The target was a DUF2281 domain-containing protein from Gammaproteobacteria, possibly just one domain of it: MGVKSVSLQDKKSIIIDFLKKCNLYSDQKLLDYERRMNHASEHEGGELLQKKHDWTSYRDFNRYTIEELSGDELDDWL

The starting binder was a nanobody of 114 residues: QVQLVESGGGLVQAEGSLRLSCLVSGDTSGVRKMGWYRQAPGKQREFVARIGFLGVLKYADSVRGRFTISKDNSKKTLYLQMGSLQPEDTAVYYCRLIADGDYWGQGTQVTVSS

Computed backbone of the complex, before any changes:
């Protein structure tokens, strides 16, 4: 007999945990870019600001996806 | 910070069509959800349609198949195409946007005569 399938709630929990772990890394990157911006020359500041923006967007994407998984918005995807 | 202005409401006969627009002004960089709600006289405001963060569309059962939500990011405009309108669709229609806060428009009246 086959193995019992993973429940919808268990699927959500696994994905949410994974995204939270991804955002531990994103938080580390944002802290690093913030520190580097405090010491940046004018030449460096624009690129660092763009990188900070990009990591903020990635972190927010994960946060909003977690929020939708916590509700029923994505149930049909799972 | 964010302002929502609905337009396109009016009086229409049953089985008719209307297209509502919601113009979004201000900073839209943090928008997670956009949608339409409605409130008929003597009733509580009810969900009509929304676009979720990942683009999934949701509709109230009473409007599924008749209404279509869409957006045009270049025009910062949310739309509700309403078809096969019935008198029970008569309501004030509100645009809602969830971003750094929870924003509502002032509403636009839709009246469907029999």
């Amino acid at each position: 007999m086959g193995v019992k399938s993973v429940s919808l709630q268990d699927k959500k929990s696994i994905i949410i945990d994974f995204l939270k772990k991804c955002n531990l890394y994103s938080d580390q990157k944002l802290l690093d870019y913030e520190r580097r911006m405090n010491h940046a020359s004018e030449h460096e500041g624009g690129e660092l600001l763009q990188k900070k923006h990009d990591w903020t967007s990635y972190r927010d994407f994960n946060r909003y996806t977690i929020e939708e998984l916590s509700g029923d918005e994505l149930d049909d995807w799972l | 910070q964010v302002q929502l202005v609905e337009s396109g409401g009016g009086l229409v006969q049953a089985e008719g069509s209307l297209r509502l627009s919601c113009l979004v002004s201000g900073d839209t960089s943090g928008v997670r959800k956009m949608g339409w709600y409605r409130q008929a006289p003597g009733k509580q405001r009810e969900f009509v349609a929304r676009i979720g963060f990942l683009g999934v569309l949701k509709y109230a059962d009473s409007v599924r198949g008749r209404f279509t939500i869409s957006k045009d990011n270049s025009k910062k405009t949310l739309y509700l195409q309403m078809g096969s309108l019935q008198p029970e669709d008569t309501a004030v229609y509100y645009c809602r946007l969830i971003a750094d806060g929870d924003y509502w428009g002032q509403g636009t009246q839709v009246t469907v005569s029999s």

The site lay on the target's helices between Asp60 and Trp77. It mixed aromatic and aliphatic side chains (Phe61, Tyr64, Leu74, Trp77) with acidic ones, including Glu67, Glu68, Asp72 and Glu73. The nanobody met it through Arg32 and Lys33 in its CDR1 loop and Arg50, Phe53, Leu54, Val56 and Lys58 in CDR2. Numbering runs sequentially along each chain and follows no antibody scheme, and every replacement was made in the binder. Nothing was measured in a laboratory: both the structures and the outcomes were computational predictions.

The first mutant was F53N/L54V. Phe53 had rested against the target's Phe61, Tyr64 and Glu68, and Leu54 against Phe61, Leu74 and Trp77. Predicted affinity was lower than for the starting design, which remained the current lead. No reliable binding geometry emerged. Two smaller side chains probably covered less of the nonpolar surface, though their effects could not be separated.

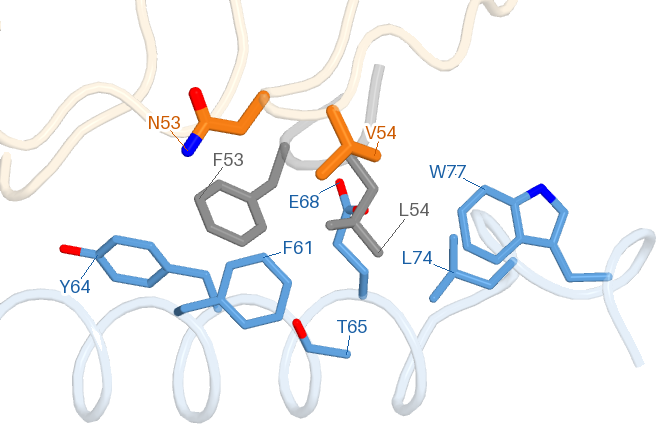
F53N/L54V laid onto the earlier pose, with old side chains in gray, new ones in orange, and target residues including Phe61, Tyr64 and Trp77 in blue. Only one of the repeated predictions is pictured each time, with dashes for its possible hydrogen bonds; the description keeps to bonds found in a majority of the models.

V56R exchanged a valine that touched the target's Trp77 for a long, positively charged side chain. Computed binding went down, and the replacement was set aside. The complex could not be modelled with confidence, so no contacts were available to explain the loss.

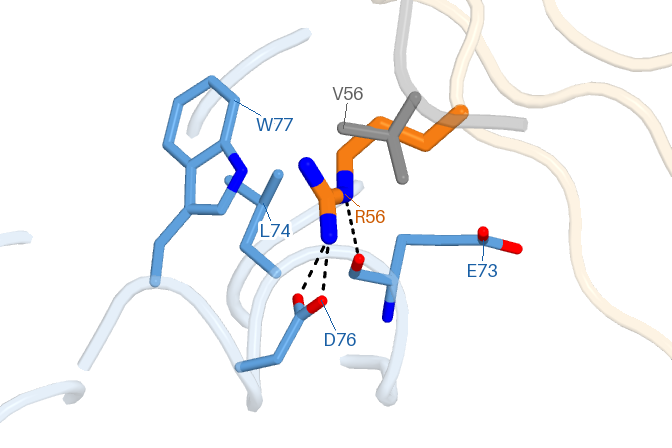
V56R beside target residues Glu73, Leu74, Asp76 and Trp77.

L54Y placed a tyrosine where leucine had met the target's Phe61, Leu74 and Trp77. This mutant was predicted to bind better and became the current lead. Tyr54 kept those partners, and it also packed against Thr65 and hydrogen-bonded to it. A ring tipped with a hydroxyl seemed to suit a hydrophobic patch with a polar edge.

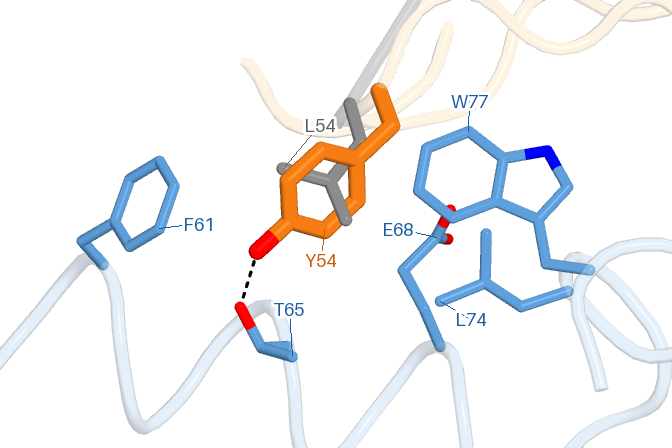
L54Y with the target's Phe61, Thr65, Leu74 and Trp77.

F53L/Y54W altered two adjacent aromatics. Phe53 had contacted the target's Phe61, Tyr64 and Glu68, while Tyr54 had engaged Phe61, Thr65, Leu74 and Trp77. The pair was predicted to destabilize the complex and was not kept. Trp54 reproduced the tyrosine's contacts, hydrogen bond included. Leu53 retained a backbone hydrogen bond to Glu68 but no longer packed against it, and the binder's Lys33 lost a salt bridge that it made to Glu68 in the current lead. A looser fit around that glutamate may have been the cost.

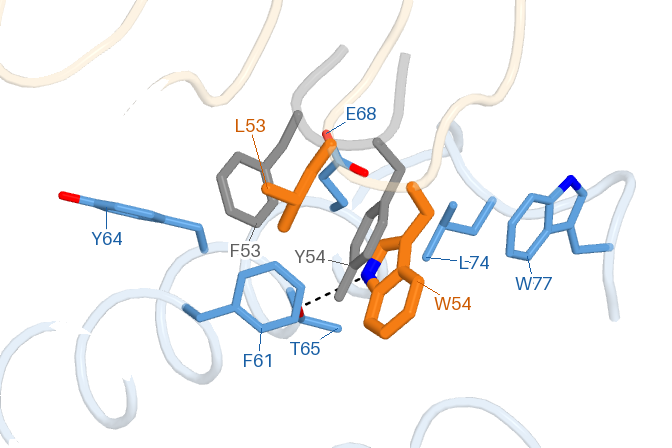
F53L/Y54W among target residues Phe61, Tyr64, Thr65, Glu68 and Trp77.

R50Y replaced an arginine that, in the current lead, formed salt bridges with the target's Asp72 and Glu73. The change was expected to reduce affinity, so Arg50 stayed. The mutant's placement was uncertain, but in this background a neutral ring may have found nothing to make up for the lost charge pairing.

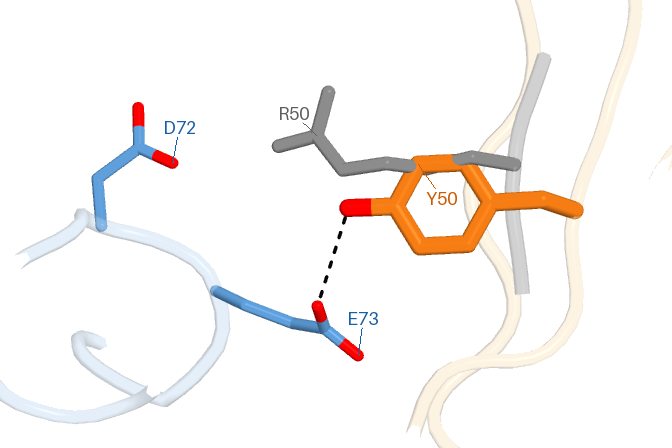
R50Y next to the target's Asp72 and Glu73.

F53K/V56R introduced two positive charges, one replacing the phenylalanine on the target's Phe61, Tyr64 and Glu68, the other the valine on Trp77. Predicted affinity was higher, and both replacements joined Tyr54 in the current lead.

The nanobody shifted on the target. Arg56 now lay along Phe61, Leu74 and Trp77, hydrogen-bonded to Thr65 and formed a salt bridge with Glu68. Tyr54 gave up Thr65 and settled against Phe61 and Tyr64. Lys53 also leaned on Tyr64, and both it and the binder's Arg32 made backbone hydrogen bonds to that residue. Arginine had apparently taken over the tyrosine's former role and added a charge pair. Since V56R alone had lowered computed binding in the starting design, its value probably depended on Lys53, Tyr54 or both.

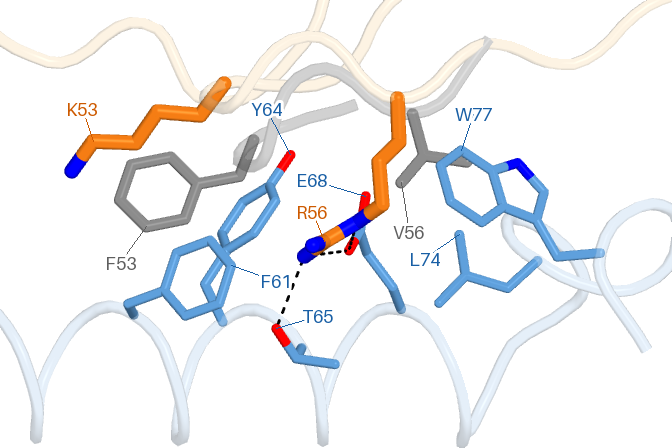
F53K/V56R, with the old binder laid onto the new pose, near target residues Phe61, Tyr64, Thr65, Glu68, Leu74 and Trp77.

In G52H/Y54T, the CDR2 glycine being replaced had only grazed the target's Tyr64, whereas Tyr54 had lain against Phe61 and Tyr64. Computed binding fell sharply, and the current lead was unchanged. No dependable structure resulted. Crowding at position 52 and loss of the ring at 54 were both plausible causes.

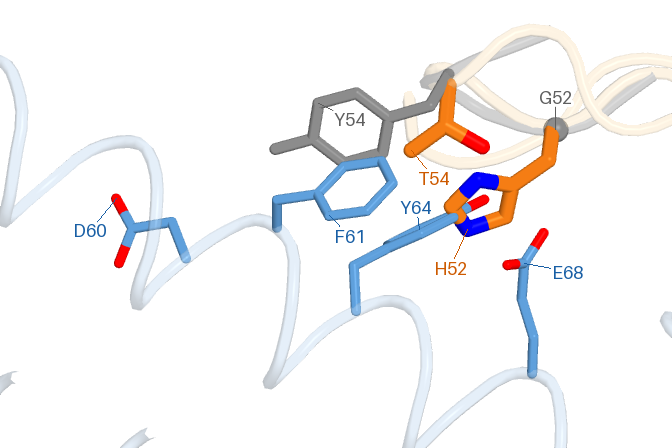
G52H/Y54T laid onto the earlier pose, with the target's Asp60, Phe61, Tyr64 and Glu68.

Y54F/R56H removed the hydroxyl from the ring on the target's Phe61 and Tyr64, and shortened the residue that reached across Leu74 and Trp77 to Thr65 and Glu68. The mutant was predicted to bind far worse and was dropped. Its pose was unresolved. Histidine, shorter and mostly uncharged, would be a poor stand-in for arginine, although this pair alone could not assign the blame.

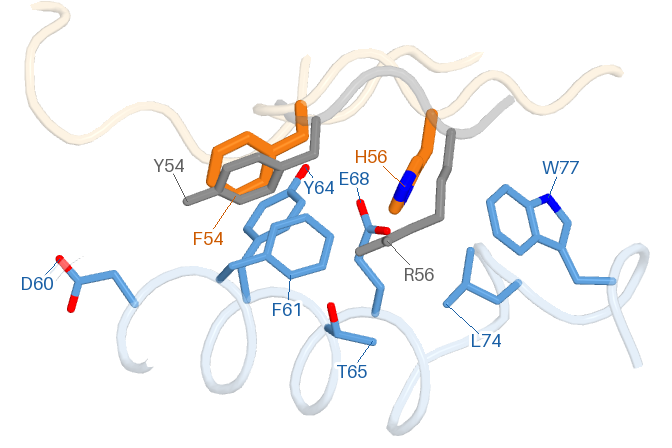
Y54F/R56H with target residues Phe61, Tyr64, Thr65, Glu68 and Trp77.

R50D/Y59W reversed the charge paired with the target's Asp72 and Glu73, and enlarged a CDR2 tyrosine that scarcely reached Asp76. Predicted affinity was much lower, and neither replacement was retained. There was no trustworthy pose to inspect, but an aspartate facing acidic residues would likely be repelled. The tryptophan's share remained unknown.

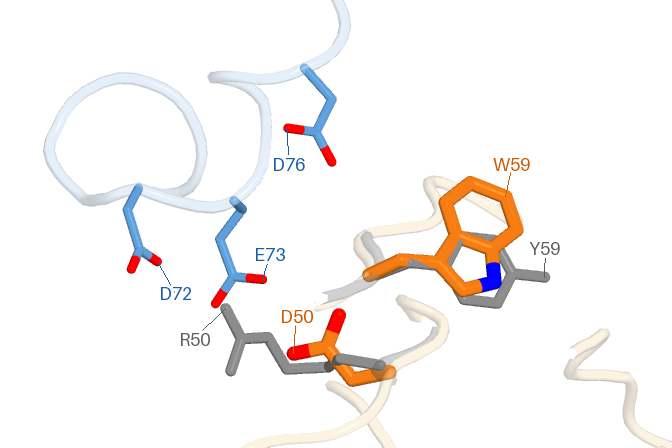
R50D/Y59W laid onto the earlier pose, beside the target's Asp72, Glu73 and Asp76.

R56K changed the side chain that contacted the target's Phe61, Thr65, Glu68, Leu74 and Trp77 while conserving its charge. It was predicted to destabilize the complex greatly, and Arg56 was kept. The mutant could not be placed reliably. Charge alone was apparently insufficient: arginine's flat guanidinium group can lie against aromatic rings and donate hydrogen bonds in a geometry that lysine's amine cannot copy.

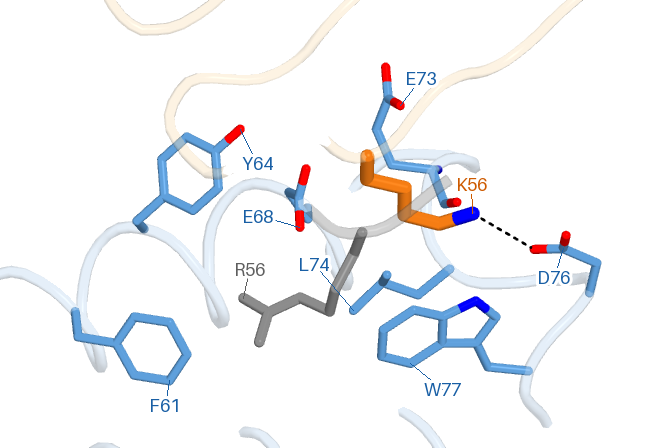
R56K amid target residues Phe61, Glu68, Glu73, Leu74 and Trp77.

G52W put the largest side chain in place of the glycine that brushed the target's Tyr64. Computed binding went down steeply, leaving the current lead as it was. No convincing complex was obtained. There may have been no room for the ring, or the loop may have needed glycine's backbone freedom.

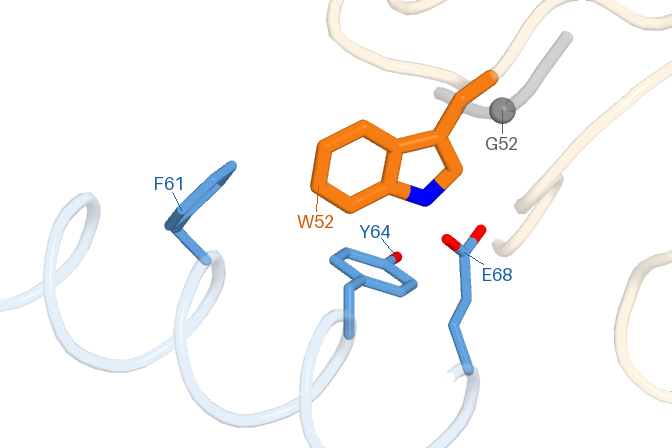
G52W near the target's Phe61, Tyr64 and Glu68.

R56Y substituted an aromatic ring for the arginine that covered the target's Phe61, Leu74 and Trp77 and bonded to Thr65 and Glu68. This replacement was expected to reduce affinity severely and was discarded. Yet Tyr56 touched all those residues as well as Tyr64, and preserved the hydrogen bond to Thr65. The salt bridge from position 56 to Glu68 disappeared, although the binder's Lys33 gained one there. The contacts did not readily explain so large a loss; perhaps the charge had to sit at position 56 itself.

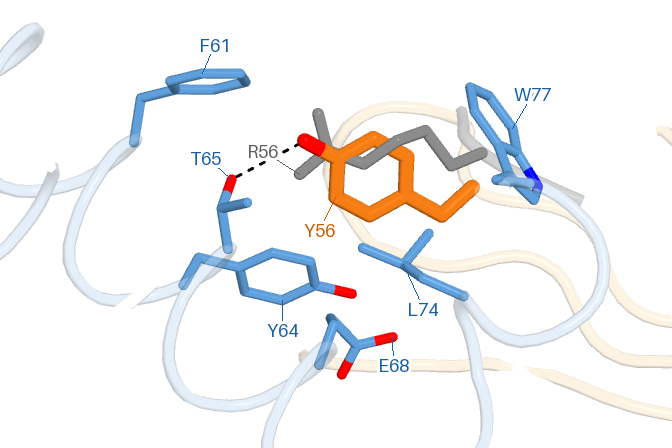
R56Y with target residues Phe61, Tyr64, Thr65, Glu68, Leu74 and Trp77.

Y54F, now on its own, deleted the hydroxyl of the tyrosine lying against the target's Phe61 and Tyr64. Predicted affinity was lower, so tyrosine stayed. Phe54 had the same packing partners, leaving the hydroxyl's advantage unexplained. The loss was smaller than for Y54F/R56H, which suggested that histidine had added to that mutant's deficit.

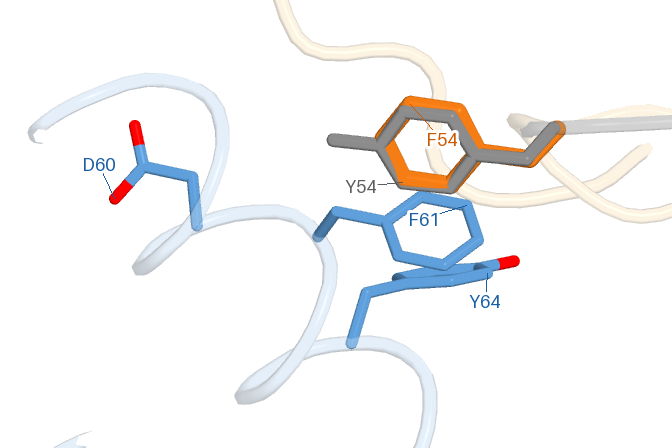
Y54F beside the target's Asp60, Phe61 and Tyr64.

Y54R traded the same ring on the target's Phe61 and Tyr64 for a flexible, charged chain. The mutant was predicted to bind much worse and was not carried forward. Its geometry remained uncertain. Taken with the milder effect of phenylalanine, the result pointed to a preference for an aromatic ring against these aromatic partners.

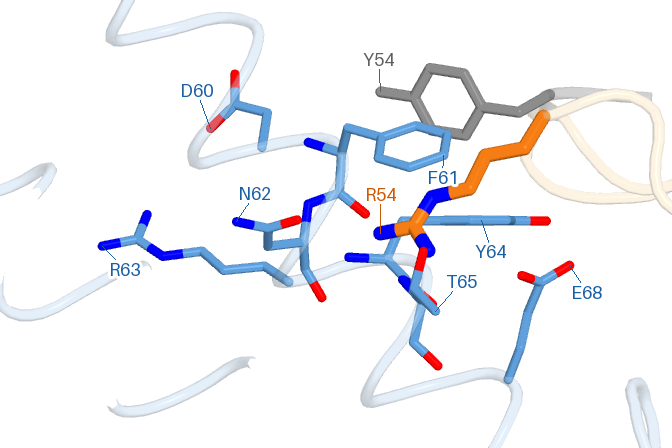
Y54R laid onto the earlier pose, with target residues including Asp60, Phe61, Tyr64 and Glu68.

K58T shortened a lysine that lay against the target's Asp72 and Glu73 and hydrogen-bonded to the Asp72 backbone. Computed binding declined, and Lys58 was retained. Thr58 bonded to the backbone of Glu73 instead, but the packing was gone, as was the salt bridge from the binder's Arg50 to Asp72. A long, positive side chain seemed better matched to this acidic stretch.

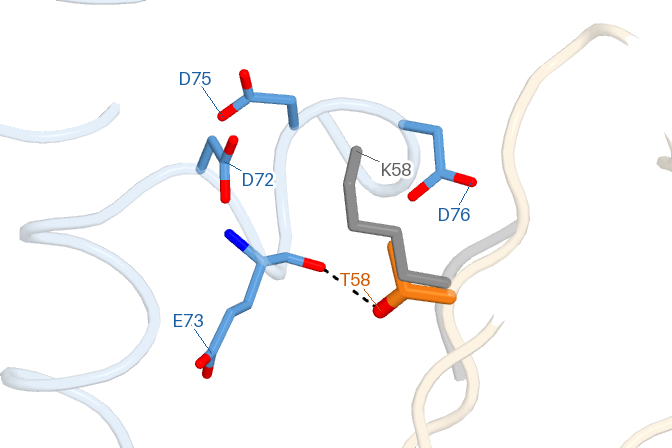
K58T with the target's Asp72, Glu73, Asp75 and Asp76.

G52W/L57P changed both the glycine skimming the target's Tyr64 and a CDR2 leucine whose backbone hydrogen-bonded to Trp77. The combination was predicted to destabilize the complex strongly and was rejected. It gave no credible pose. Proline lacks an amide hydrogen and restricts the backbone, which could have disturbed that bond, but G52W alone had already caused a large loss, so proline's effect could not be judged.

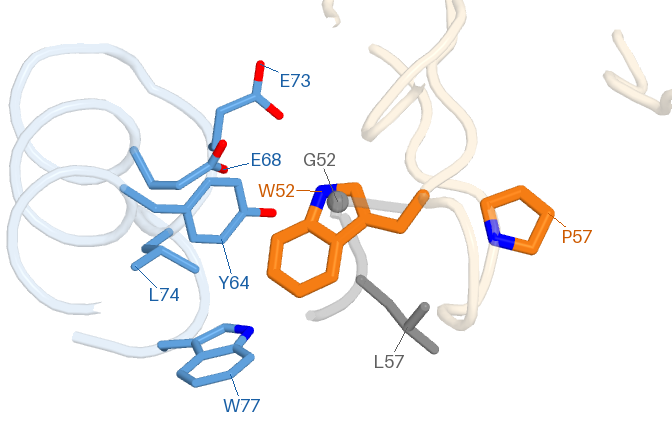
G52W/L57P near target residues Tyr64, Glu68, Leu74 and Trp77.

G52Y brought a tyrosine to the position where glycine made only glancing contact with the target's Tyr64. Predicted affinity was far lower, and glycine remained. As with every larger residue tried here, the binding mode was uncertain. A residue with little direct contact may still matter by leaving space or allowing the loop its shape.

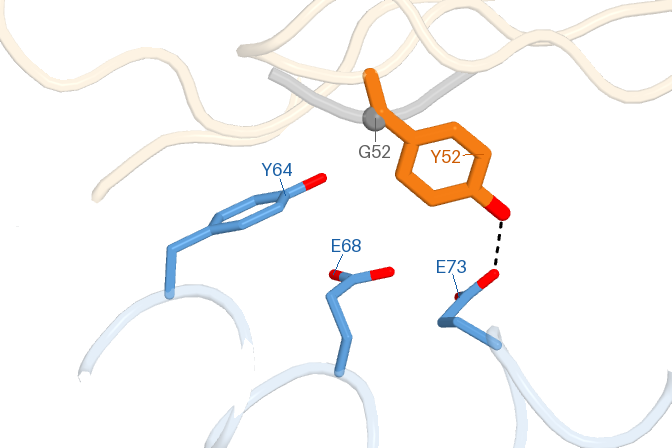
G52Y beside the target's Tyr64, Glu68 and Glu73.

R50Y was tried again, this time alongside Lys53 and Arg56. Arg50 still formed salt bridges with the target's Asp72 and Glu73. Here the replacement was expected to enhance affinity, and the mutant became the current lead. Tyr50 stayed against Glu73 and hydrogen-bonded to Tyr64 and Glu68. The binder's Lys58 exchanged its packing on Asp72 for a salt bridge, and its Lys33 gained one with Glu67. The same replacement had lowered predicted affinity before F53K/V56R, so the shifted pose had probably brought new partners within reach of the hydroxyl.

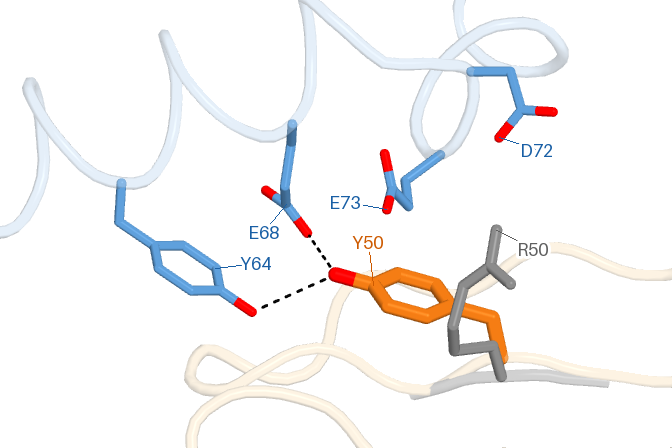
R50Y with target residues Tyr64, Glu68, Asp72 and Glu73.

The best design overall therefore carried R50Y/F53K/L54Y/V56R. It was predicted to bind far better than the starting nanobody, with moderate confidence in the modelled interface.

Its sequence was: QVQLVESGGGLVQAEGSLRLSCLVSGDTSGVRKMGWYRQAPGKQREFVAYIGKYGRLKYADSVRGRFTISKDNSKKTLYLQMGSLQPEDTAVYYCRLIADGDYWGQGTQVTVSS

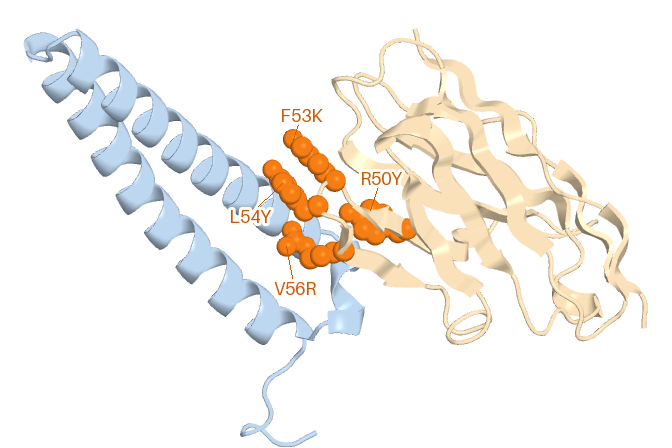
The whole final complex, with the target in pale blue, the binder in pale orange, and side chains that differ from the start as orange spheres.

Against this target, the predictions favored a CDR2 that covered the nonpolar patch while supplying positive charges and hydrogen bonds to the surrounding acids. The clearest preference was for arginine at binder position 56, lying across the target's Phe61, Leu74 and Trp77 and reaching Thr65 and Glu68. Position 54 was best served by tyrosine against Phe61 and Tyr64, and position 58 by lysine beside Asp72 and Glu73. Lys53, resting on the target's Tyr64, belonged to this arrangement but was never tested alone. Tyrosine at 50 was favored only once Lys53 and Arg56 were present. Further modelled support came from the backbone of the binder's Leu57, bonded to Trp77, and from salt bridges at binder positions that were never varied: Arg32 to Glu67, Lys33 to Glu67 and Glu73, and framework Arg64 to Asp76.

In this pose, the predictions argued against bulky residues in place of Gly52, loss of the ring or hydroxyl at 54, and threonine at 58. An acid at 50 and proline at 57 were suspect on chemical grounds, though each appeared only with another replacement. Above all, they disfavored giving up Arg56, for which neither lysine's charge nor tyrosine's broad packing was an adequate substitute.